# Substitutions in a minibinder against a bacterial nucleotidyltransferase

A phenylalanine sits in a loop at one end of the binding site on this target, a bacterial nucleotidyltransferase. From there the site runs along helices that mix hydrophobic, polar and charged side chains.

Target sequence: MERSKVFLERLSDFSKSLASLDEALNLDLSKFNEIELDLVKNGQIQKFEYSIELYWKIIKTFLIEQHGIETVSPKSAIKEFFGVNLIDEEEYELLIQMIDDRNRLSHIYNELFFNEIYSRLVKYLSLMQKVIKKIQ

Starting binder, a 69-residue minibinder: NIAEDFARRFRRLVRRANEAKFALEQAIDAGEETGEDSEAYQAYEAAQNAVFAFSDFVFDFVVERAERR

Modelled complex:
């Protein structure tokens, strides 16, 4: 099974972004004062958003190259990924939830929405790690 | 102070990214070309990458200072 140079470059960029997010989520938060903690949590969220941007590009590249399927949005890419049986219904629903959460972060700031989404970051990290293994 | 400078720069970058995202969403809704080579997508990507780069800088700055204490 051959992978293109573009796919391998996108895989490398995505893997680095996930490692950065993983490291960030394992920080000992107790050593930060209130101002620092706010900056760290916002940074963790930005690393999450960046990883999602790279994640959907890799899925898009895979679908074009391995299945001849073009996609124009993160949700359409996830739908096609489900359609070729690479993820199950639970993974599909979680990935859609992840995209919805990412979109909510850019609309209206709400501390309750922020904290709710923040609490799910570890789960989303694990989800992205699990799914990327299917197309390496 | 430096925290206020960071906040002002961050808000400016986010505003530009939100404007680019809105333009991209309008193009999608209108059925226009919005693939990775499109002007709307590239403008969004560039603005978003600027936010990510600045956020990484601030994050690293805060973490390194805390580790040195």
């Amino acid at each position: 099974m051959e992978r293109s140079k573009v796919f391998l470059e996108r895989l490398s960029d995505f893997s680095k972004s996930l490692a950065s997010l993983d490291e960030a989520l394992n920080l000992d938060l107790s050593k930060f004062n209130e101002i620092e903690l706010d900056l760290v949590k916002n940074g963790q969220i930005q690393k999450f958003e960046y990883s999602i941007e790279l994640y959907w590009k890799i899925i898009k590249t895979f679908l074009i190259e391995q299945h001849g399927i073009e996609t124009v949005s993160p949700k359409s890419a996830i739908k096609e990924f489900f359609g070729v049986n690479l993820i199950d219904e639970e993974e599909y629903e979680l990935l859609i939830q992840m995209i919805d959460d990412r979109n909510r972060l850019s609309h209206i700031y709400n501390e309750l929405f922020f904290n709710e989404i923040y609490s799910r970051l570890v789960k989303y990290l694990s989800l992205m790690q699990k799914v990327i293994k299917k197309i390496q | 102070n430096i925290a206020e400078d960071f906040a002002r720069r961050f808000r400016r970058l986010v505003r530009r990214a939100n404007e680019a995202k809105f333009a991209l969403e309008q193009a999608i809704d209108a059925g226009e070309e919005t693939g990775e080579d499109s002007e709307a997508y590239q403008a969004y990507e560039a603005a978003q990458n600027a936010v990510f780069a600045f956020s990484d800088f601030v994050f690293d700055f805060v973490v390194e200072r805390a580790e040195r204490r």

All structures and effects on binding described here were computed, and none has been tested experimentally.

At the start, the binder's second helix supplied most of the interface, with F59 settled among the target's A24, L27, V40, G43 and K47. Each trial altered the binder and was compared with the best design so far.

## Trial 1: E36K

The binder's loop residue E36 formed salt bridges with the target's R10 and K60. E36K was predicted to diminish binding and was dropped. The lysine found no lasting partner, probably because its positive charge was unwelcome beside those basic residues.

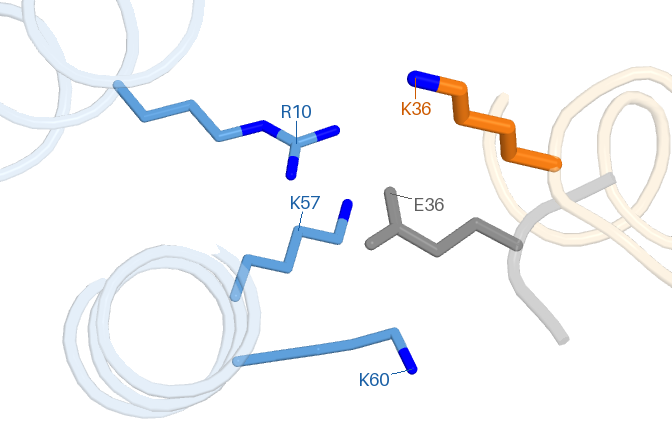
E36K near the target's R10, K57 and K60, with the old side chain gray, the new one orange and target residues blue. Each close-up shows one of several predicted models, with close polar atoms joined by dashes; the text follows the consensus of the predictions, so the two can differ.

## Trial 2: E45S+S55A

Binder E45 paired with the target's K57, and S55 rested against its Q46. E45S+S55A came out behind in the prediction and was discarded. S45 only grazed K57, and A55 only brushed the target's G43. New contacts elsewhere apparently did not make up for the losses, which included the salt bridge from binder E36 to target K60. Neither substitution was tested alone.

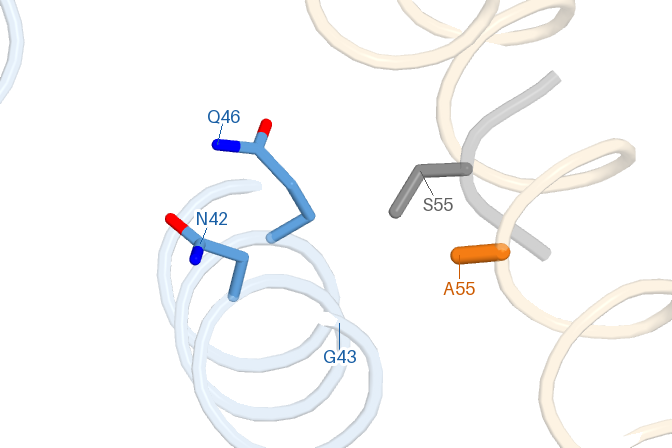
S55A with the target's N42, G43 and Q46.

## Trial 3: E67M

Binder E67 made only glancing contact with the target's K31. E67M was predicted to be neutral and was not kept. Methionine lay against K31, but this extra contact at the rim seemed to add little.

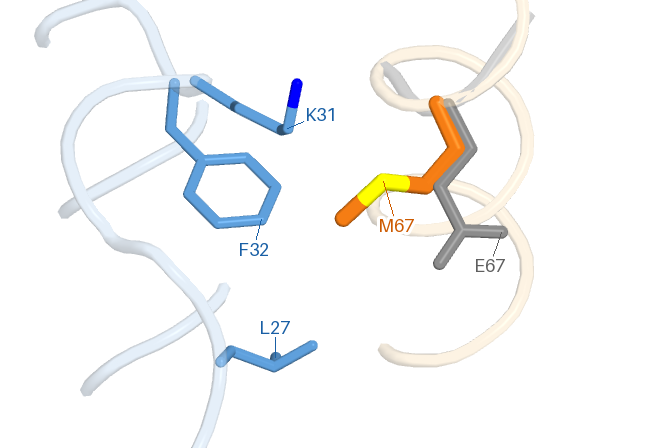
E67M with the target's L27, K31 and F32.

## Trial 4: F52Y

Binder F52 lay against the target's E49 and Y50. F52Y left the prediction about level, so phenylalanine stayed. Tyrosine preserved both contacts and added a hydrogen bond to the target's R102, which may only have repaid the cost of taking its hydroxyl out of water.

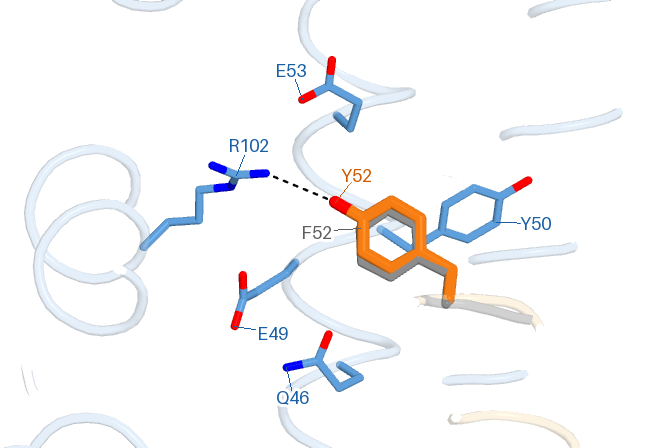
F52Y with the target's Q46, E49, Y50, E53 and R102.

## Trial 5: R69Y

The binder's last residue, R69, hydrogen-bonded to the backbone of target K31 and formed a salt bridge with target E36. R69Y was far inferior by the score and was rejected. Tyrosine held no persistent contact, and binder V63 lost touch with target F32. Arginine's long, charged side chain probably fastened this end of the helix.

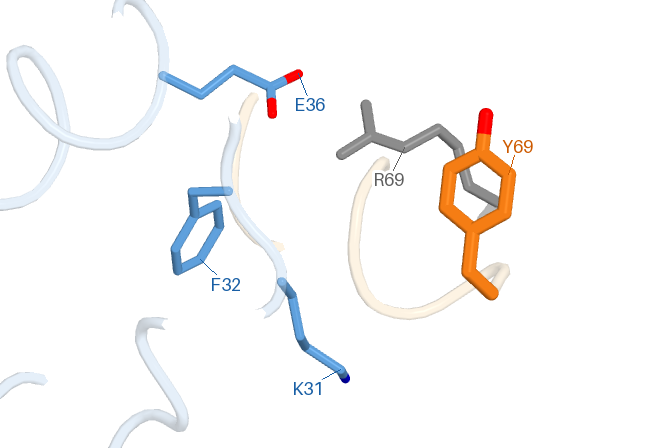
R69Y with the target's K31, F32 and E36.

## Trial 6: K21F+V51L

Binder K21 hydrogen-bonded to the target's S106 but sat near the like charge of its R102, while V51 hardly reached target Q46. K21F+V51L was predicted to boost binding and became the best design so far.

F21 lay across the target's N103, S106 and H107, and L51 reached Q46 fully. Binder F10, N18 and E25 also gained contacts, with target N42, S106 and H107 respectively. Relief of charge repulsion and fuller packing could both have helped, but their shares could not be separated.

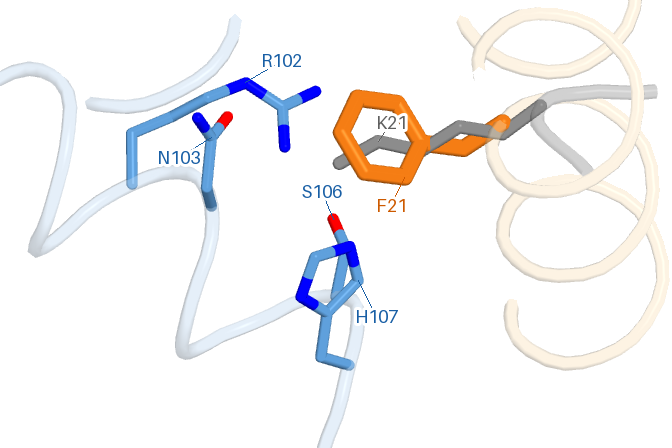
K21F with the target's R102, N103, S106 and H107.

## Trial 7: F52R+V63L

Binder F52 now touched the target's K47 and Y50, and V63 touched its L27 and F32. With F52R+V63L, predicted binding hardly changed, and the pair was set aside. R52 retained only Y50, while L63 kept both hydrophobic partners. Each substitution may have been tolerated, or their effects may have cancelled.

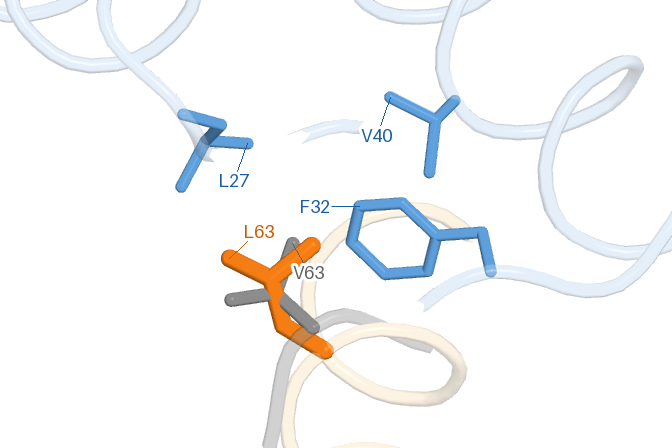
V63L with the target's L27, F32 and V40.

## Trial 8: F22I+A66V

Binder F22 skimmed the target's H107, and A66 touched its F32. F22I+A66V came out ahead in the prediction and was carried forward. I22 settled against H107, which binder F21 no longer touched, and V66 spread across the target's K31, F32 and E36. The branched side chains plausibly fitted these patches more closely, although either could have supplied the gain.

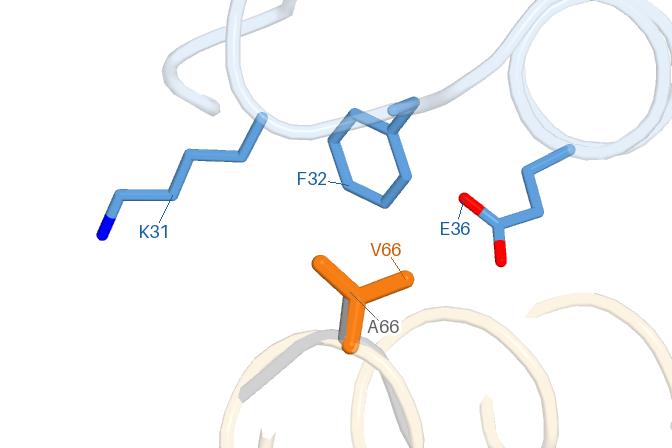
A66V with the target's K31, F32 and E36.

## Trial 9: F21M

Binder F21 now covered the target's R102, N103 and S106. F21M was predicted to be strongly deleterious, and phenylalanine was retained. Methionine touched S106 and H107 but let go of R102 and N103. This suggested that hydrophobicity alone was insufficient: a flat, rigid ring probably covered this surface better than a flexible chain.

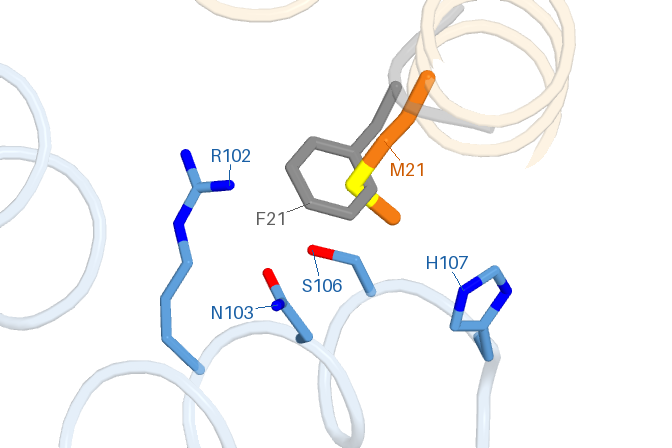
F21M with the target's R102, N103, S106 and H107.

## Trial 10: F21D+E25S

Beside the patch covered by F21, binder E25 leaned on and hydrogen-bonded to the target's H107. F21D+E25S fell far behind in the prediction and was abandoned. Neither short replacement maintained a target contact. Aspartate might have seemed a natural partner for the target's R102, yet no salt bridge formed. Losing the ring was a likely cause, with E25S possibly adding to the cost.

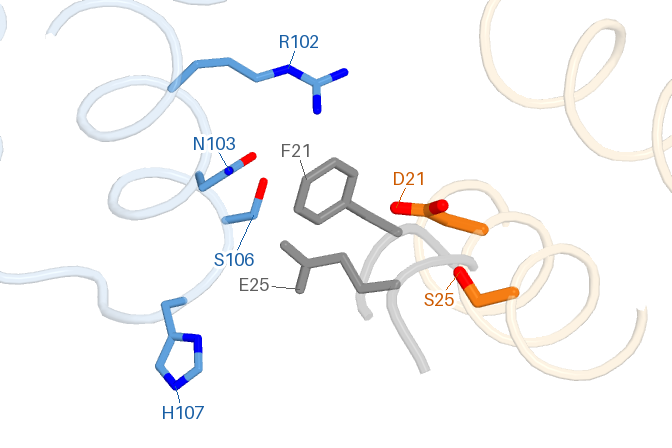
F21D+E25S with the target's R102, N103, S106 and H107.

## Trial 11: N18H+Q48V

Binder N18 rested on the target's S106, while Q48 lightly touched its E49, Y50 and R102. N18H+Q48V was predicted to diminish binding sharply and was not adopted. H18 had no stable partner, and V48 only grazed target E53. Binder F21, though unchanged, lost its contacts with R102, N103 and S106. One or both substitutions may have unseated that part of the first helix.

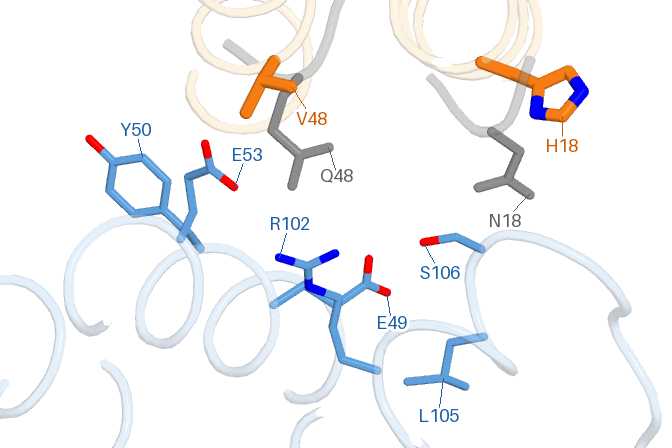
N18H+Q48V with the target's E49, Y50, E53, R102, L105 and S106.

## Trial 12: F52W

Binder F52 still lay against the target's K47 and Y50. F52W proved superior by the score, making it the best design so far. Tryptophan spanned the target's Q46, E49, Y50 and E53 and hydrogen-bonded to Q46. Its broad double ring with a hydrogen-bond donor probably suited this partly polar surface better than tyrosine or arginine had.

Elsewhere, binder A3 and E4 gained contact with target I35, and N18 hydrogen-bonded to target S106, while binder E36 lost its salt bridge to target K60.

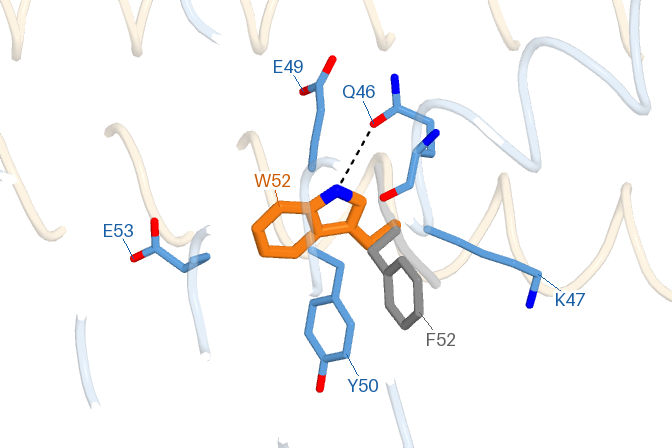
F52W with the target's Q46, K47, E49, Y50 and E53.

## Trial 13: E36D

Binder E36 was now paired only with the target's R10. E36D was predicted to be neutral, so glutamate remained. Aspartate formed salt bridges with both R10 and the target's K57. Given the earlier lysine result, charge seemed to matter more here than side-chain length.

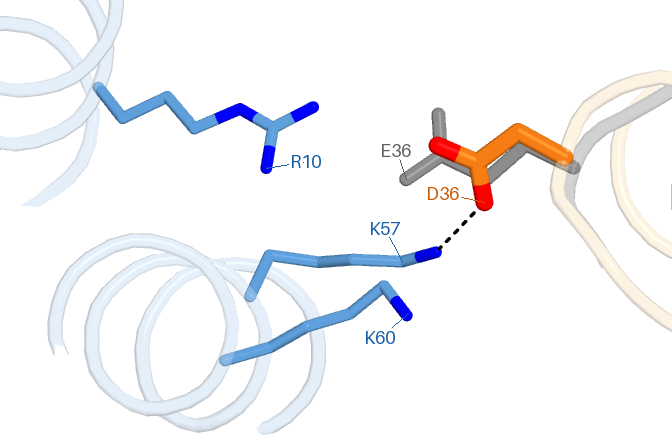
E36D with the target's R10, K57 and K60.

## Trial 14: V66T+R69Y

Binder V66 touched the target's K31, F32 and E36, and R69 bonded to that same K31 and E36. V66T+R69Y was inferior by the score and was dropped. T66 gave up target E36, Y69 again went without a partner, and binder V63 again left target F32. The resemblance to trial 5 pointed to the missing arginine, leaving threonine's own effect uncertain.

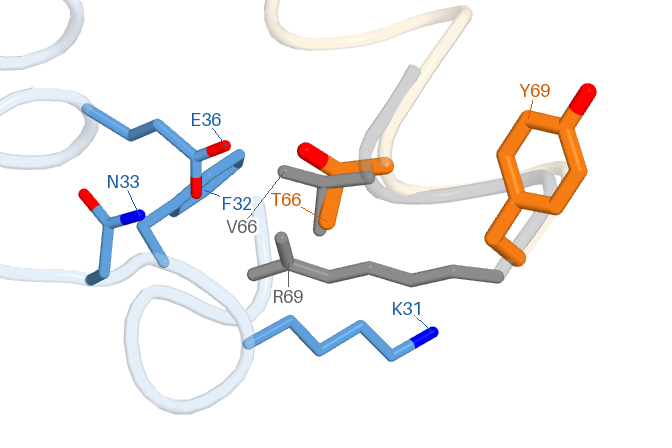
V66T+R69Y with the target's K31, F32, N33 and E36.

## Trial 15: N18S+E36D

Binder N18 touched and hydrogen-bonded to the target's S106, and binder E36 paired with target R10. N18S+E36D came out roughly even in the prediction and was not carried forward. S18 stayed against S106 and bonded to its backbone, while D36 paired with target K57 instead. Since E36D alone had been neutral, serine appeared to be an adequate stand-in for asparagine.

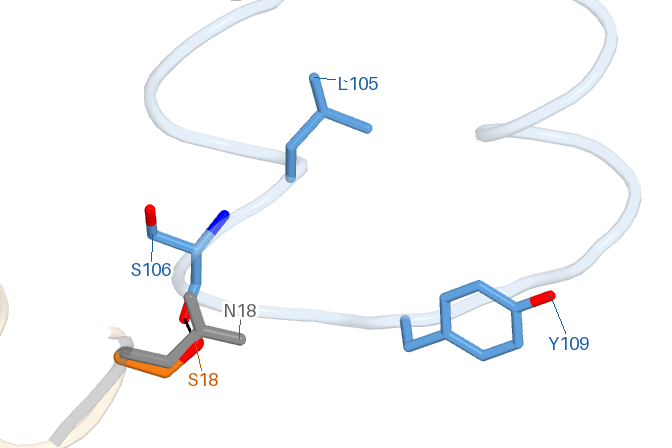
N18S with the target's L105, S106 and Y109.

## Trial 16: A43V

Binder A43 had no sustained contact with the target. A43V made no appreciable difference to predicted binding, and alanine was kept. Valine did not engage the target either, as expected for a position away from the interface.

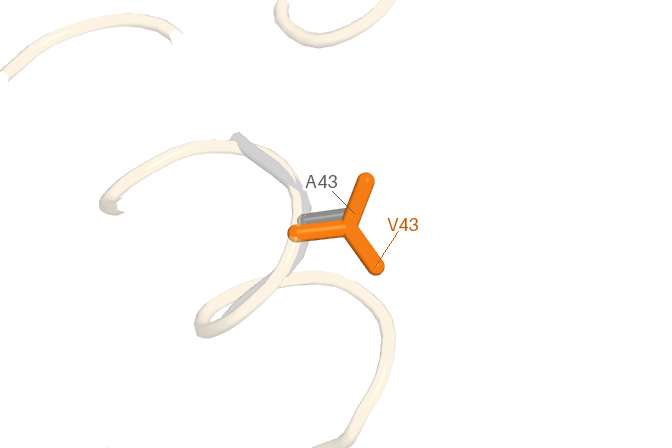
A43V, with no target residue close enough to be drawn.

## The final design

The best design overall came from trial 12 and carried K21F+F22I+V51L+F52W+A66V. It came out far ahead of the start in the prediction, and its interface was modelled with confidence.

Final sequence: NIAEDFARRFRRLVRRANEAFIALEQAIDAGEETGEDSEAYQAYEAAQNALWAFSDFVFDFVVERVERR

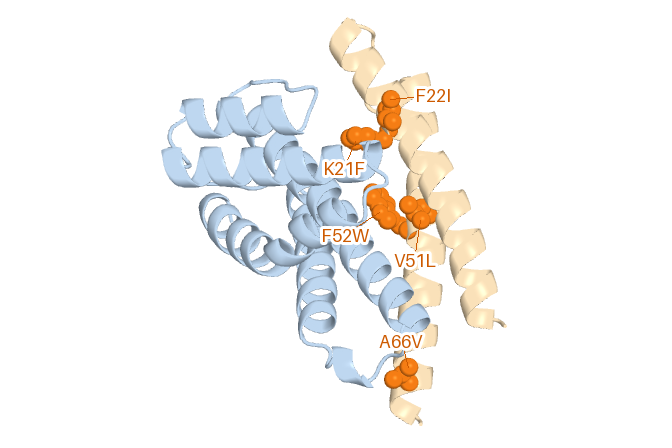
The final complex, with the target pale blue, the binder pale orange and the side chains that differ from the start as orange spheres.

## What this target wants from a binder

The predictions favored aromatic rings at two binder positions: phenylalanine at 21, over the target's R102, N103 and S106, and tryptophan at 52, across its Q46, E49, Y50 and E53. Branched hydrophobic residues at 22, 51 and 66 belonged to favored pairs, without individual credit. Binder V58, F59, V62 and V63 formed a hydrophobic patch against the target's L27, F32, L39 and V40, though only V63 was varied.

Among the binder's polar positions, the predictions favored arginine at 69, facing target K31 and E36, and either acid at 36, near target R10 and K57. Asparagine or serine suited position 18 beside target S106. Binder E25 bonded to target H107 and E45 to target K57, but each was replaced only within an unfavorable pair.

The changes to avoid, by these predictions, were lysine at binder position 36, tyrosine at 69, methionine at 21, and the pairs F21D+E25S, N18H+Q48V and E45S+S55A. An added contact did not guarantee a predicted gain, and the steepest declines all came with lost contacts at F21 or R69.